# Antibody swaps against a BLUF domain-containing protein

The target, from uncultured Litoreibacter sp.: MICVVYSSVASDFVDEEDVQKILTRAEVHNAKTGITGALVYDGRRFCQLLEGNDDAVTSMFDDIMKDARHGDIKVMAQMEVADRRFPSWAMLRVEEPEFQTMLEGLAIRPD

The starting antibody Fv, numbered sequentially along each chain: VH: QVQLQQSGPELVKPGASVKISCKASGYSYSNTIISWVKQRPGEGPEWIGRILLAFGFKSSTGKFKDKATLTADKSSNTAYIHLSSLTSEDSAVYFCAREERINILDYWGQGTTLTVSS VL: DIQMTQSPASLSASVGEAVTITCRLSENVKGALAWYQQKQGKSPQLLVYRASKLAEGVPSRFSGSGSGTQFSLKINSLQPEDFGTYYCQHNFSFPFTFGGGTKLEIK

Modelled complex:
Amino acid sequence: MICVVYSSVASDFVDEEDVQKILTRAEVHNAKTGITGALVYDGRRFCQLLEGNDDAVTSMFDDIMKDARHGDIKVMAQMEVADRRFPSWAMLRVEEPEFQTMLEGLAIRPD
Amino acid sequence: QVQLQQSGPELVKPGASVKISCKASGYSYSNTIISWVKQRPGEGPEWIGRILLAFGFKSSTGKFKDKATLTADKSSNTAYIHLSSLTSEDSAVYFCAREERINILDYWGQGTTLTVSS
Amino acid sequence: DIQMTQSPASLSASVGEAVTITCRLSENVKGALAWYQQKQGKSPQLLVYRASKLAEGVPSRFSGSGSGTQFSLKINSLQPEDFGTYYCQHNFSFPFTFGGGTKLEIK
Repeated sequence: MICVVYSSVASDFVDEEDVQKILTRAEVHNAKTGITGALVYDGRRFCQLLEGNDDAVTSMFDDIMKDARHGDIKVMAQMEVADRRFPSWAMLRVEEPEFQTMLEGLAIRPD
Repeated sequence: QVQLQQSGPELVKPGASVKISCKASGYSYSNTIISWVKQRPGEGPEWIGRILLAFGFKSSTGKFKDKATLTADKSSNTAYIHLSSLTSEDSAVYFCAREERINILDYWGQGTTLTVSS
Repeated sequence: DIQMTQSPASLSASVGEAVTITCRLSENVKGALAWYQQKQGKSPQLLVYRASKLAEGVPSRFSGSGSGTQFSLKINSLQPEDFGTYYCQHNFSFPFTFGGGTKLEIK
């Protein structure tokens, strides 16, 4: 199973309603494909953690790379993991301090 | 200075395949995203797809899904486009480009001319 | 896909004149529009992003305007180096389509 962490910059036309649509779509898709994770949005940048089997996470990135609601996508980490950090969440929205604590626990530098 | 250097012109027969390279230099982070664009003579540019060099994550438009395969070599910071089952409709200049602004192509390679002739 | 129509398709003008080219879209893209210049035999170069912001190093004689479904690029006091083809491109939704181009010839 792999964990991928990426950041991106929100497009100029993204608002909170768009963020909610992103979360809702991710929850539906991730539940079907066995992906779990967390997302933070600070008003400019997204940061997302995705965990699941290699093929599922790789296939999800096709959609991530097509999504016009963000760009400047940067993969911060890709690693094999034994256990899910978010086993009950197809996609959990978290706040910046919680996401930062999670990155430190994985030894990933922010930004 | 960001620089994208593409491989040279290609002259090929219908039905063949070709692989065009794009090497990024001068601004070389592992998270470089390279886009590919097709432009036929007298026509506007057409976005094919894009790839994240270090990790190989990619996406392409549906029109090019079966025509173009994007790959990358992390160690050389080089992106590739493989075009298959070539026809005269594939004759064009192919550009690689890198975005700096969201979904806008800020830096372009010099282009690679592909000619498919019988 | 968002349909894009540039006008005029071609244009001739003299050095020192002002010209305006337009881009019309089938859907509202808010301000998500860019303009590129392409000289013959060269790759496109970014001129304007977010409808009205000049890219670095672009002369102030270029200006972009508009929102929603109609956008314009104006070139004041044309210079010999301004001839070429101009393209609009939206970045509002995938696929990011380009206009058909406006060829500007200097007399």

Every structure here, and every gain, loss or tie, is a computed estimate rather than a measurement.

## Heavy Asn103 to Asp, light Ser93 to Gly

Problem: Heavy Asn103 hydrogen-bonds to the backbone of target Ala68 and His70, while light Ser93 grazes Ala68. What follows when they become Asp and Gly?

Solution: The variant ranks far worse than the starting design, with no reliable placement on the target. Asp cannot donate hydrogen bonds as Asn does, a plausible cause, though Gly may also loosen its loop.

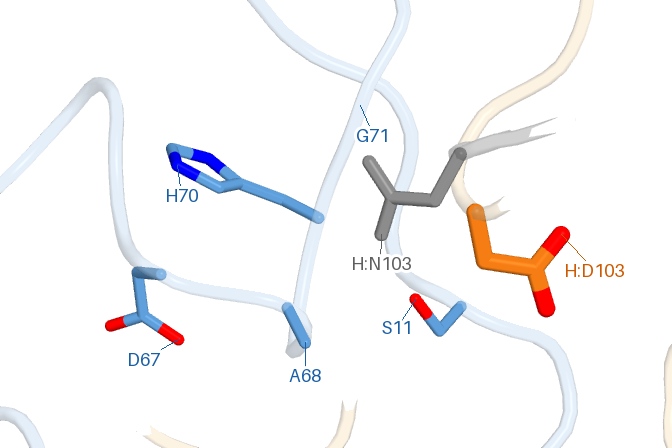
Heavy Asn103 to Asp near target Ala68 and His70, with the old side chain gray, the new orange and the target blue. Dashes in these pictures mark polar contacts in a single prediction; some don't hold up in repeat predictions, and the text doesn't count them.

## Heavy Phe57 to Tyr, heavy Ile102 to Thr, light Phe92 to Tyr

Problem: Heavy Phe57 lies against target Val4, Thr58, Phe61, Val75 and Gln78, heavy Ile102 against Val9, Ser11 and Gly71, and light Phe92 against Phe13. How do hydroxyl-bearing replacements fare?

Solution: Predicted affinity is higher, and this becomes the incumbent, the best design so far. Tyr57 keeps target Phe61 and Val75 and hydrogen-bonds to Gln78. Thr102 meets Ser11, His70 and Gly71, and Tyr92 stays on Phe13. Hydroxyls probably suit these partly polar surroundings, but the swaps share the credit.

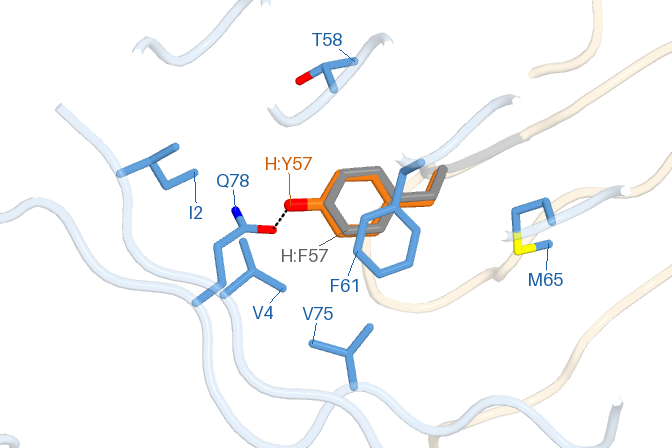
Heavy Phe57 to Tyr among target Phe61, Val75 and Gln78.

## Heavy Asn31 to Met, heavy Arg50 to Tyr

Problem: Heavy Asn31 touches target Lys74 and bonds to the Val75 backbone, while heavy Arg50 rests on Met65 and bonds to its backbone. Can Met and Tyr substitute?

Solution: The pair ranks far worse, and its pose is uncertain. Met has no polar group to match Asn, and Tyr lacks arginine's flexible reach, so either backbone bond may be lost.

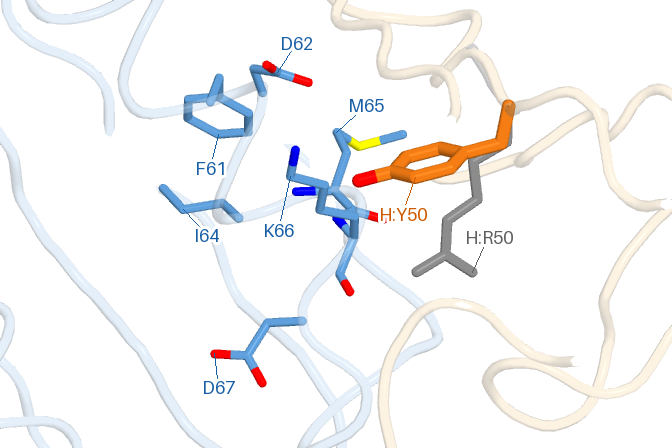
Heavy Arg50 to Tyr near target Met65, overlaid on the earlier pose.

## Heavy Ile33 to Val, heavy Ser59 to Glu, light Tyr92 to Met

Problem: Heavy Ile33 contacts target Ile73, and light Tyr92 contacts Phe13. Heavy Ser59 hydrogen-bonds to Asp62 and touches Met65 and Lys66. What do these swaps do?

Solution: Predicted affinity is much lower, with no trustworthy complex. Glu would crowd a negative charge against target Asp62, although the lost ring or the shorter Val could also matter.

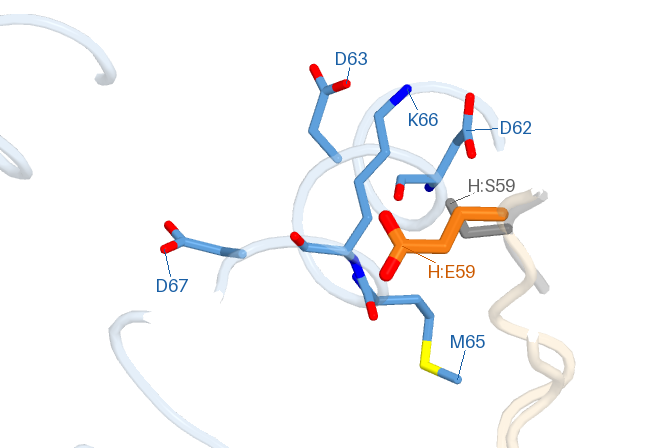
Heavy Ser59 to Glu near target Asp62 and Lys66, overlaid on the earlier pose.

## Heavy Tyr57 to Val, light Tyr92 to Phe, light Ser93 to Ile

Problem: Heavy Tyr57 covers target Phe61 and Val75 and bonds to Gln78. Light Tyr92 meets Phe13, and light Ser93 brushes Ala68. How does a less polar trio compare?

Solution: It ranks far worse and finds no convincing pose. The starting design docks with Phe92, so suspicion falls on Ile93 or on Val57, which seems too short to replace a ring.

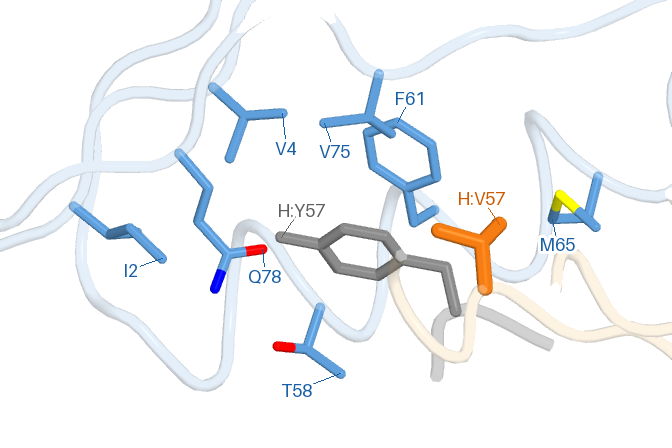
Heavy Tyr57 to Val near target Phe61, Val75 and Gln78, overlaid on the earlier pose.

## Heavy Phe55 to Tyr, light Gly31 to Asn

Problem: Heavy Phe55 sits on target Val75 and Gln78, and light Gly31 has no lasting contact. What do Tyr and Asn bring?

Solution: This step ranks better and becomes the incumbent. Tyr55 keeps the same partners, Asn31 grazes target Asp12, and the heavy Thr102 backbone gains a hydrogen bond to Asp72. A slightly better polar fit may explain it, but neither swap is isolated.

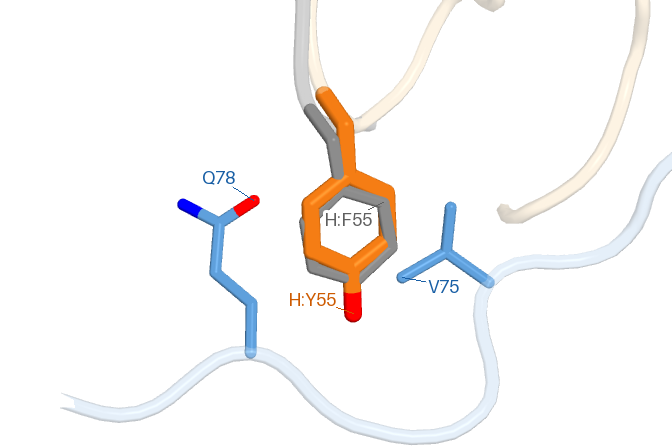
Heavy Phe55 to Tyr beside target Val75 and Gln78.

## Heavy Arg101 to Asn, light Ser93 to Glu

Problem: Heavy Arg101 only skims target Asp72, as light Ser93 does Ala68. Does a shift toward negative charge matter here?

Solution: The ranking is about level, so the incumbent stays. Both contacts remain marginal, suggesting that these side chains contribute little.

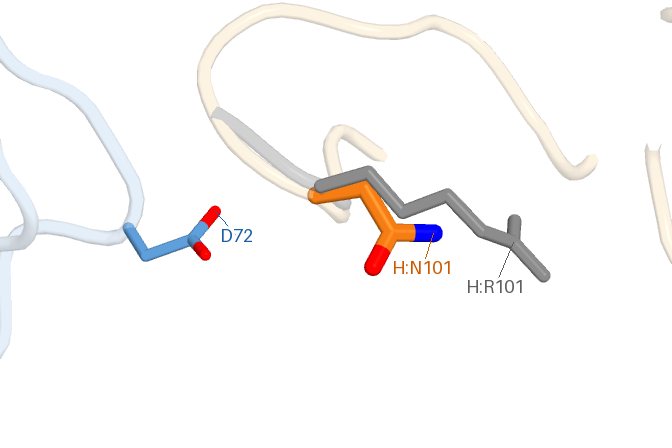
Heavy Arg101 to Asn beside target Asp72.

## Heavy Arg50 to Glu, heavy Tyr55 to Met, light Lys30 to Trp

Problem: Heavy Arg50 and light Lys30 touch target Met65 and Phe13 respectively, each bonding to its partner's backbone. Heavy Tyr55 covers Val75 and Gln78. What if all three change?

Solution: The result ranks far worse, without a dependable pose. Losing backbone bonds, a ring and positive charge near an acidic surface could each contribute.

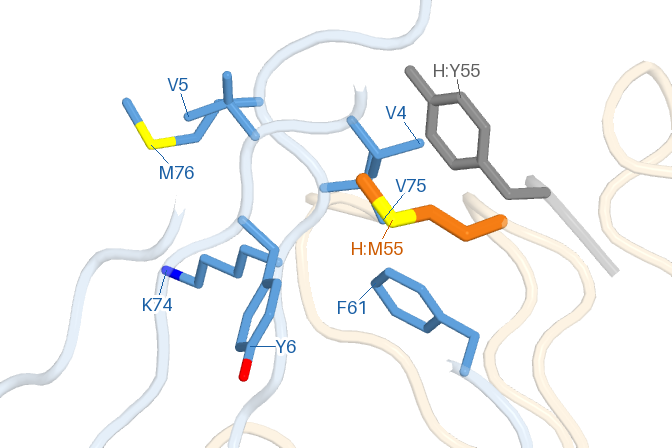
Heavy Tyr55 to Met near target Val75, overlaid on the earlier pose.

## Heavy Ile33 to Thr, heavy Glu100 to Gln

Problem: Heavy Ile33 leans on target Ile73, and heavy Glu100 brushes Asp72. How do Thr and Gln compare?

Solution: Predicted affinity is essentially unchanged. Thr33 leaves target Ile73 and grazes Met65, while Gln100 stays peripheral. The Ile73 contact looks dispensable, unless removing the acid compensates.

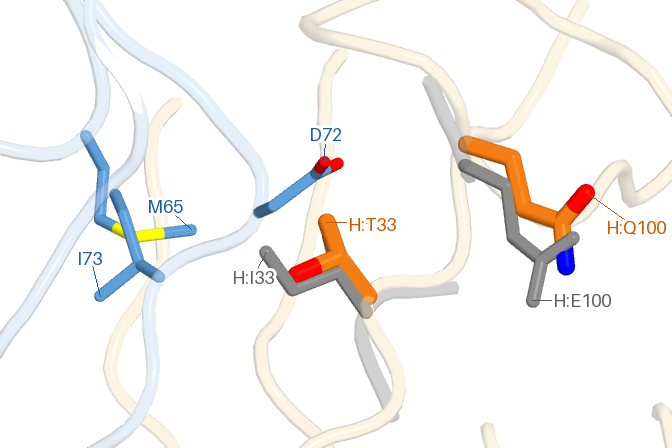
Heavy Ile33 to Thr and Glu100 to Gln near target Met65, Asp72 and Ile73.

## Heavy Thr102 to Ala, light Tyr92 to Lys, light Ser93 to Asp

Problem: Heavy Thr102 touches target Ser11, His70 and Gly71 and bonds through its backbone to Asp72. Light Tyr92 meets Phe13, and light Ser93 skims Ala68. Where do these swaps lead?

Solution: The variant ranks worse. Ala102 loses target His70 and the Asp72 bond. Lys92 still meets Phe13 and Asp93 grazes Ala68, but light Lys30 stops packing on Phe13. Weaker packing probably outweighs new bonds from heavy Ser59 to Asp62 and heavy Glu99 to the Asp72 backbone.

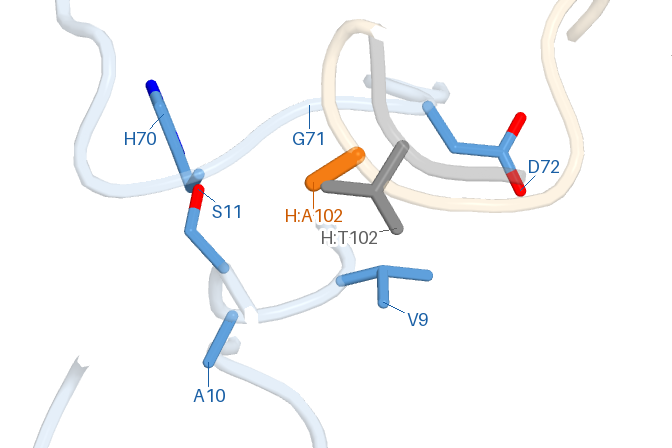
Heavy Thr102 to Ala near target Ser11, His70 and Gly71.

## Heavy Ser28 to Asp, heavy Ile33 to Thr, light Asn91 to Tyr

Problem: Heavy Ser28 has no steady partner, heavy Ile33 contacts target Ile73, and light Asn91 grazes Phe13 and Ala68. What is the net effect?

Solution: Predicted affinity is lower, despite a salt bridge from Asp28 to target Lys74 and new bonds from heavy Ser59 and Glu99. Thr33 and Tyr91 make only glancing contact. Heavy Thr102 loses its Asp72 bond and light Lys30 its Phe13 packing, perhaps because bulky Tyr91 shifts the loops.

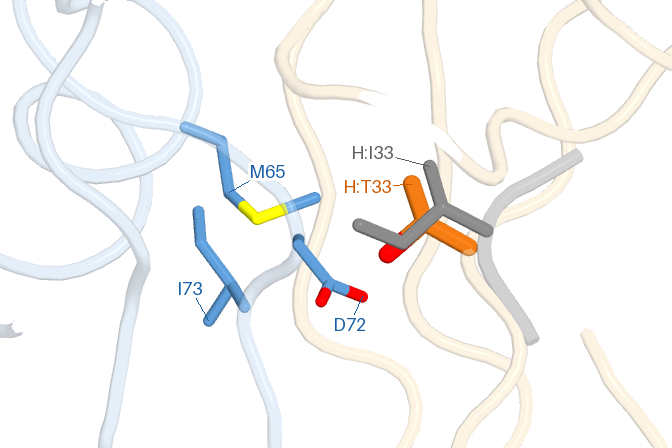
Heavy Ile33 to Thr near target Met65 and Ile73.

## Heavy Ile33 to Thr, light Ser93 to Glu

Problem: Heavy Ile33 rests on target Ile73, and light Ser93 brushes Ala68. How do Thr and Glu behave together?

Solution: They roughly tie with the incumbent. Thr33 grazes target Met65 and Ile73, and Glu93 remains marginal. Heavy Leu52 now reaches Ile73, possibly making up for the smaller residue.

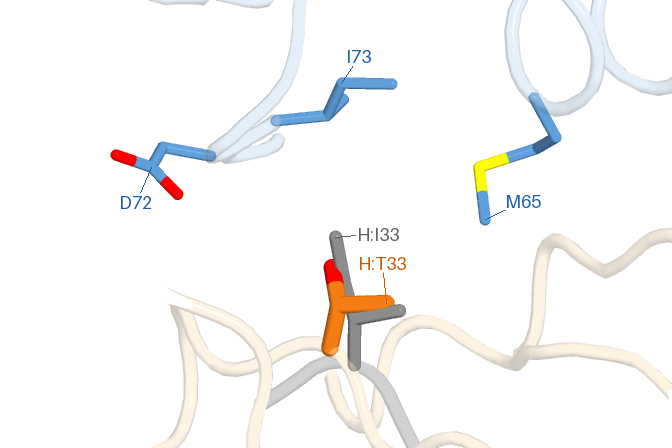
Heavy Ile33 to Thr beside target Met65, Asp72 and Ile73.

## Heavy Tyr29 to Phe, heavy Arg101 to Asn, heavy Ile104 to Val

Problem: Heavy Tyr29 and Ile104 make no stable target contact, and heavy Arg101 skims target Asp72. Does trimming them register?

Solution: The ranking hardly moves. Phe29 and Val104 remain out of contact, and the Asn101 backbone bonds to target Asp72. That gain may be offset as heavy Glu100 nears the like-charged Asp72 and heavy Thr102 leaves Gly71.

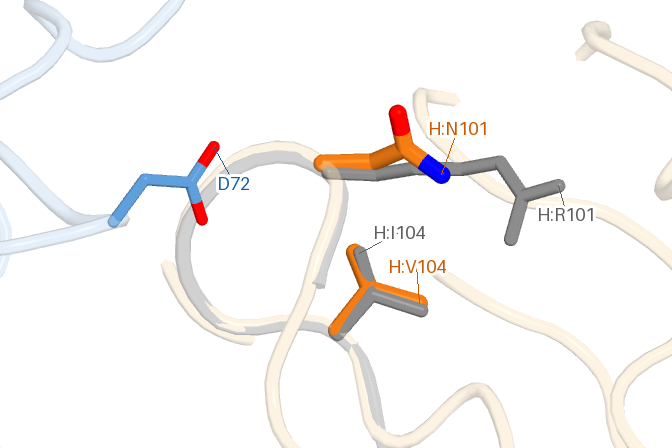
Heavy Arg101 to Asn and Ile104 to Val, with target Asp72.

## Heavy Ile33 to Val, light Arg50 to Phe

Problem: Heavy Ile33 touches target Ile73. Light Arg50 lies against Asp12, its salt-bridge partner in the starting design. What happens with Val and Phe?

Solution: Predicted affinity is far lower. Val33 grazes target Met65 and Ile73, Phe50 still meets Asp12, and heavy Thr102 loses its Asp72 bond. Since similarly sized Thr is tolerated at heavy 33, the likelier cause is replacing a positive charge with a nonpolar ring beside an acid.

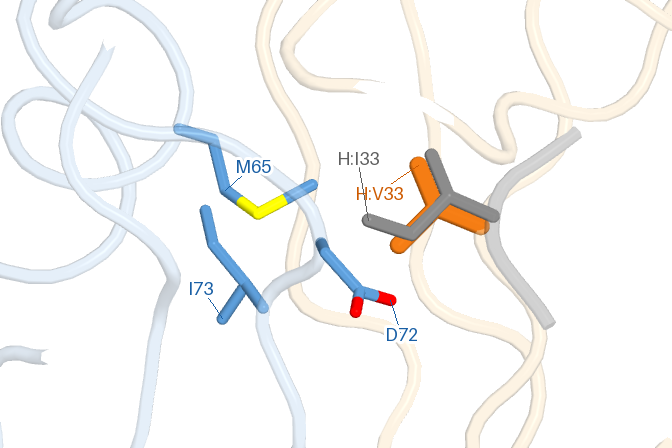
Heavy Ile33 to Val near target Met65 and Ile73.

## Heavy Ile51 to Asn, heavy Tyr57 to Phe, light Ser93 to Pro

Problem: Heavy Ile51 grazes target Met65, and light Ser93 grazes Ala68. Heavy Tyr57 covers Thr58, Phe61 and Val75 and bonds to Gln78. How does this combination rank?

Solution: It ranks far worse, with no credible pose. Phe cannot make the Gln78 bond, yet the starting design docks with it, so Asn51 or Pro93 may be distorting a loop.

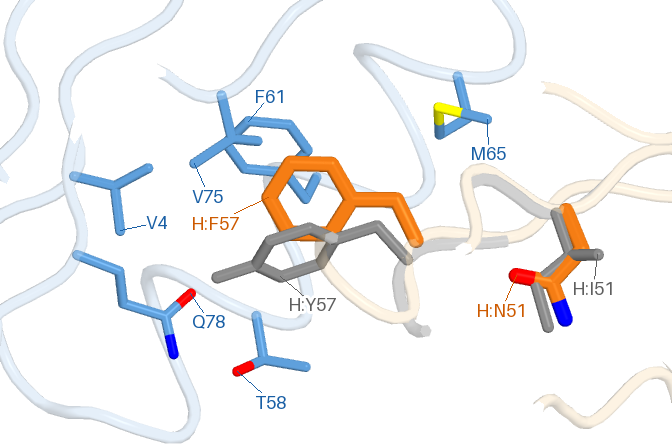
Heavy Tyr57 to Phe and Ile51 to Asn near target Phe61, Met65 and Gln78, overlaid on the earlier pose.

## Heavy Arg101 to Asn, light Ala55 to Phe

Problem: Heavy Arg101 brushes target Asp72, while light Ala55 has no regular partner. What do Asn and Phe change?

Solution: Predicted affinity holds about steady, and the incumbent remains. Asn101 stays marginal and Phe55 finds no partner, which probably explains the tie, although heavy Glu100 approaches target Asp72.

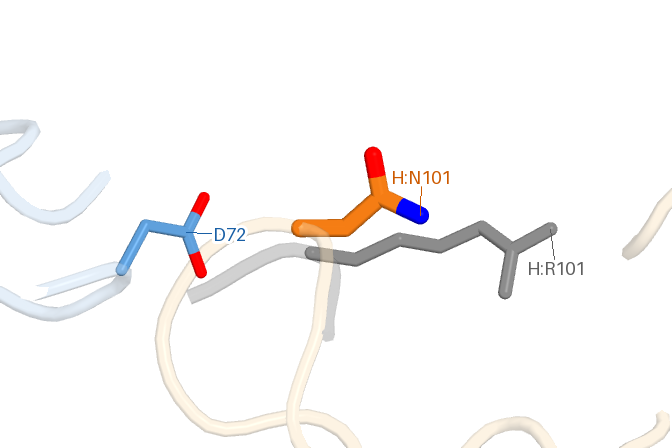
Heavy Arg101 to Asn next to target Asp72.

## What the predictions favor

The best design comes from the sixth step, carrying heavy Tyr55, Tyr57 and Thr102 and light Asn31 and Tyr92. It ranks far better than the start, with a moderately confident predicted interface.

Its sequence: VH: QVQLQQSGPELVKPGASVKISCKASGYSYSNTIISWVKQRPGEGPEWIGRILLAYGYKSSTGKFKDKATLTADKSSNTAYIHLSSLTSEDSAVYFCAREERTNILDYWGQGTTLTVSS VL: DIQMTQSPASLSASVGEAVTITCRLSENVKNALAWYQQKQGKSPQLLVYRASKLAEGVPSRFSGSGSGTQFSLKINSLQPEDFGTYYCQHNYSFPFTFGGGTKLEIK

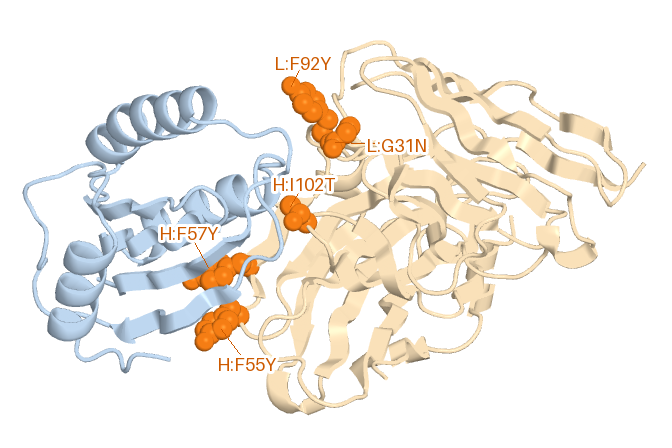
The final complex, with the target pale blue, the antibody pale orange and changed side chains as orange spheres.

The predictions favor aromatic rings at heavy 55 and 57 over the target's Phe61, Val75 and Gln78 patch, with Tyr57 supplying a hydrogen bond, and another at light 92 against target Phe13. They favor keeping heavy Asn31, Arg50 and Asn103 and light Lys30, which bond to the target backbone. Small polar residues appear to suit heavy 59 and 102, and a positive charge suits light 50 beside target Asp12.

Heavy 33 tolerates Thr, heavy 101 Asn and light 93 Glu, without gain. Acids at heavy 50, 59 or 103, loss of the rings, and a nonpolar light 50 all occur in poorer variants and look best avoided, though each is tested only alongside other swaps.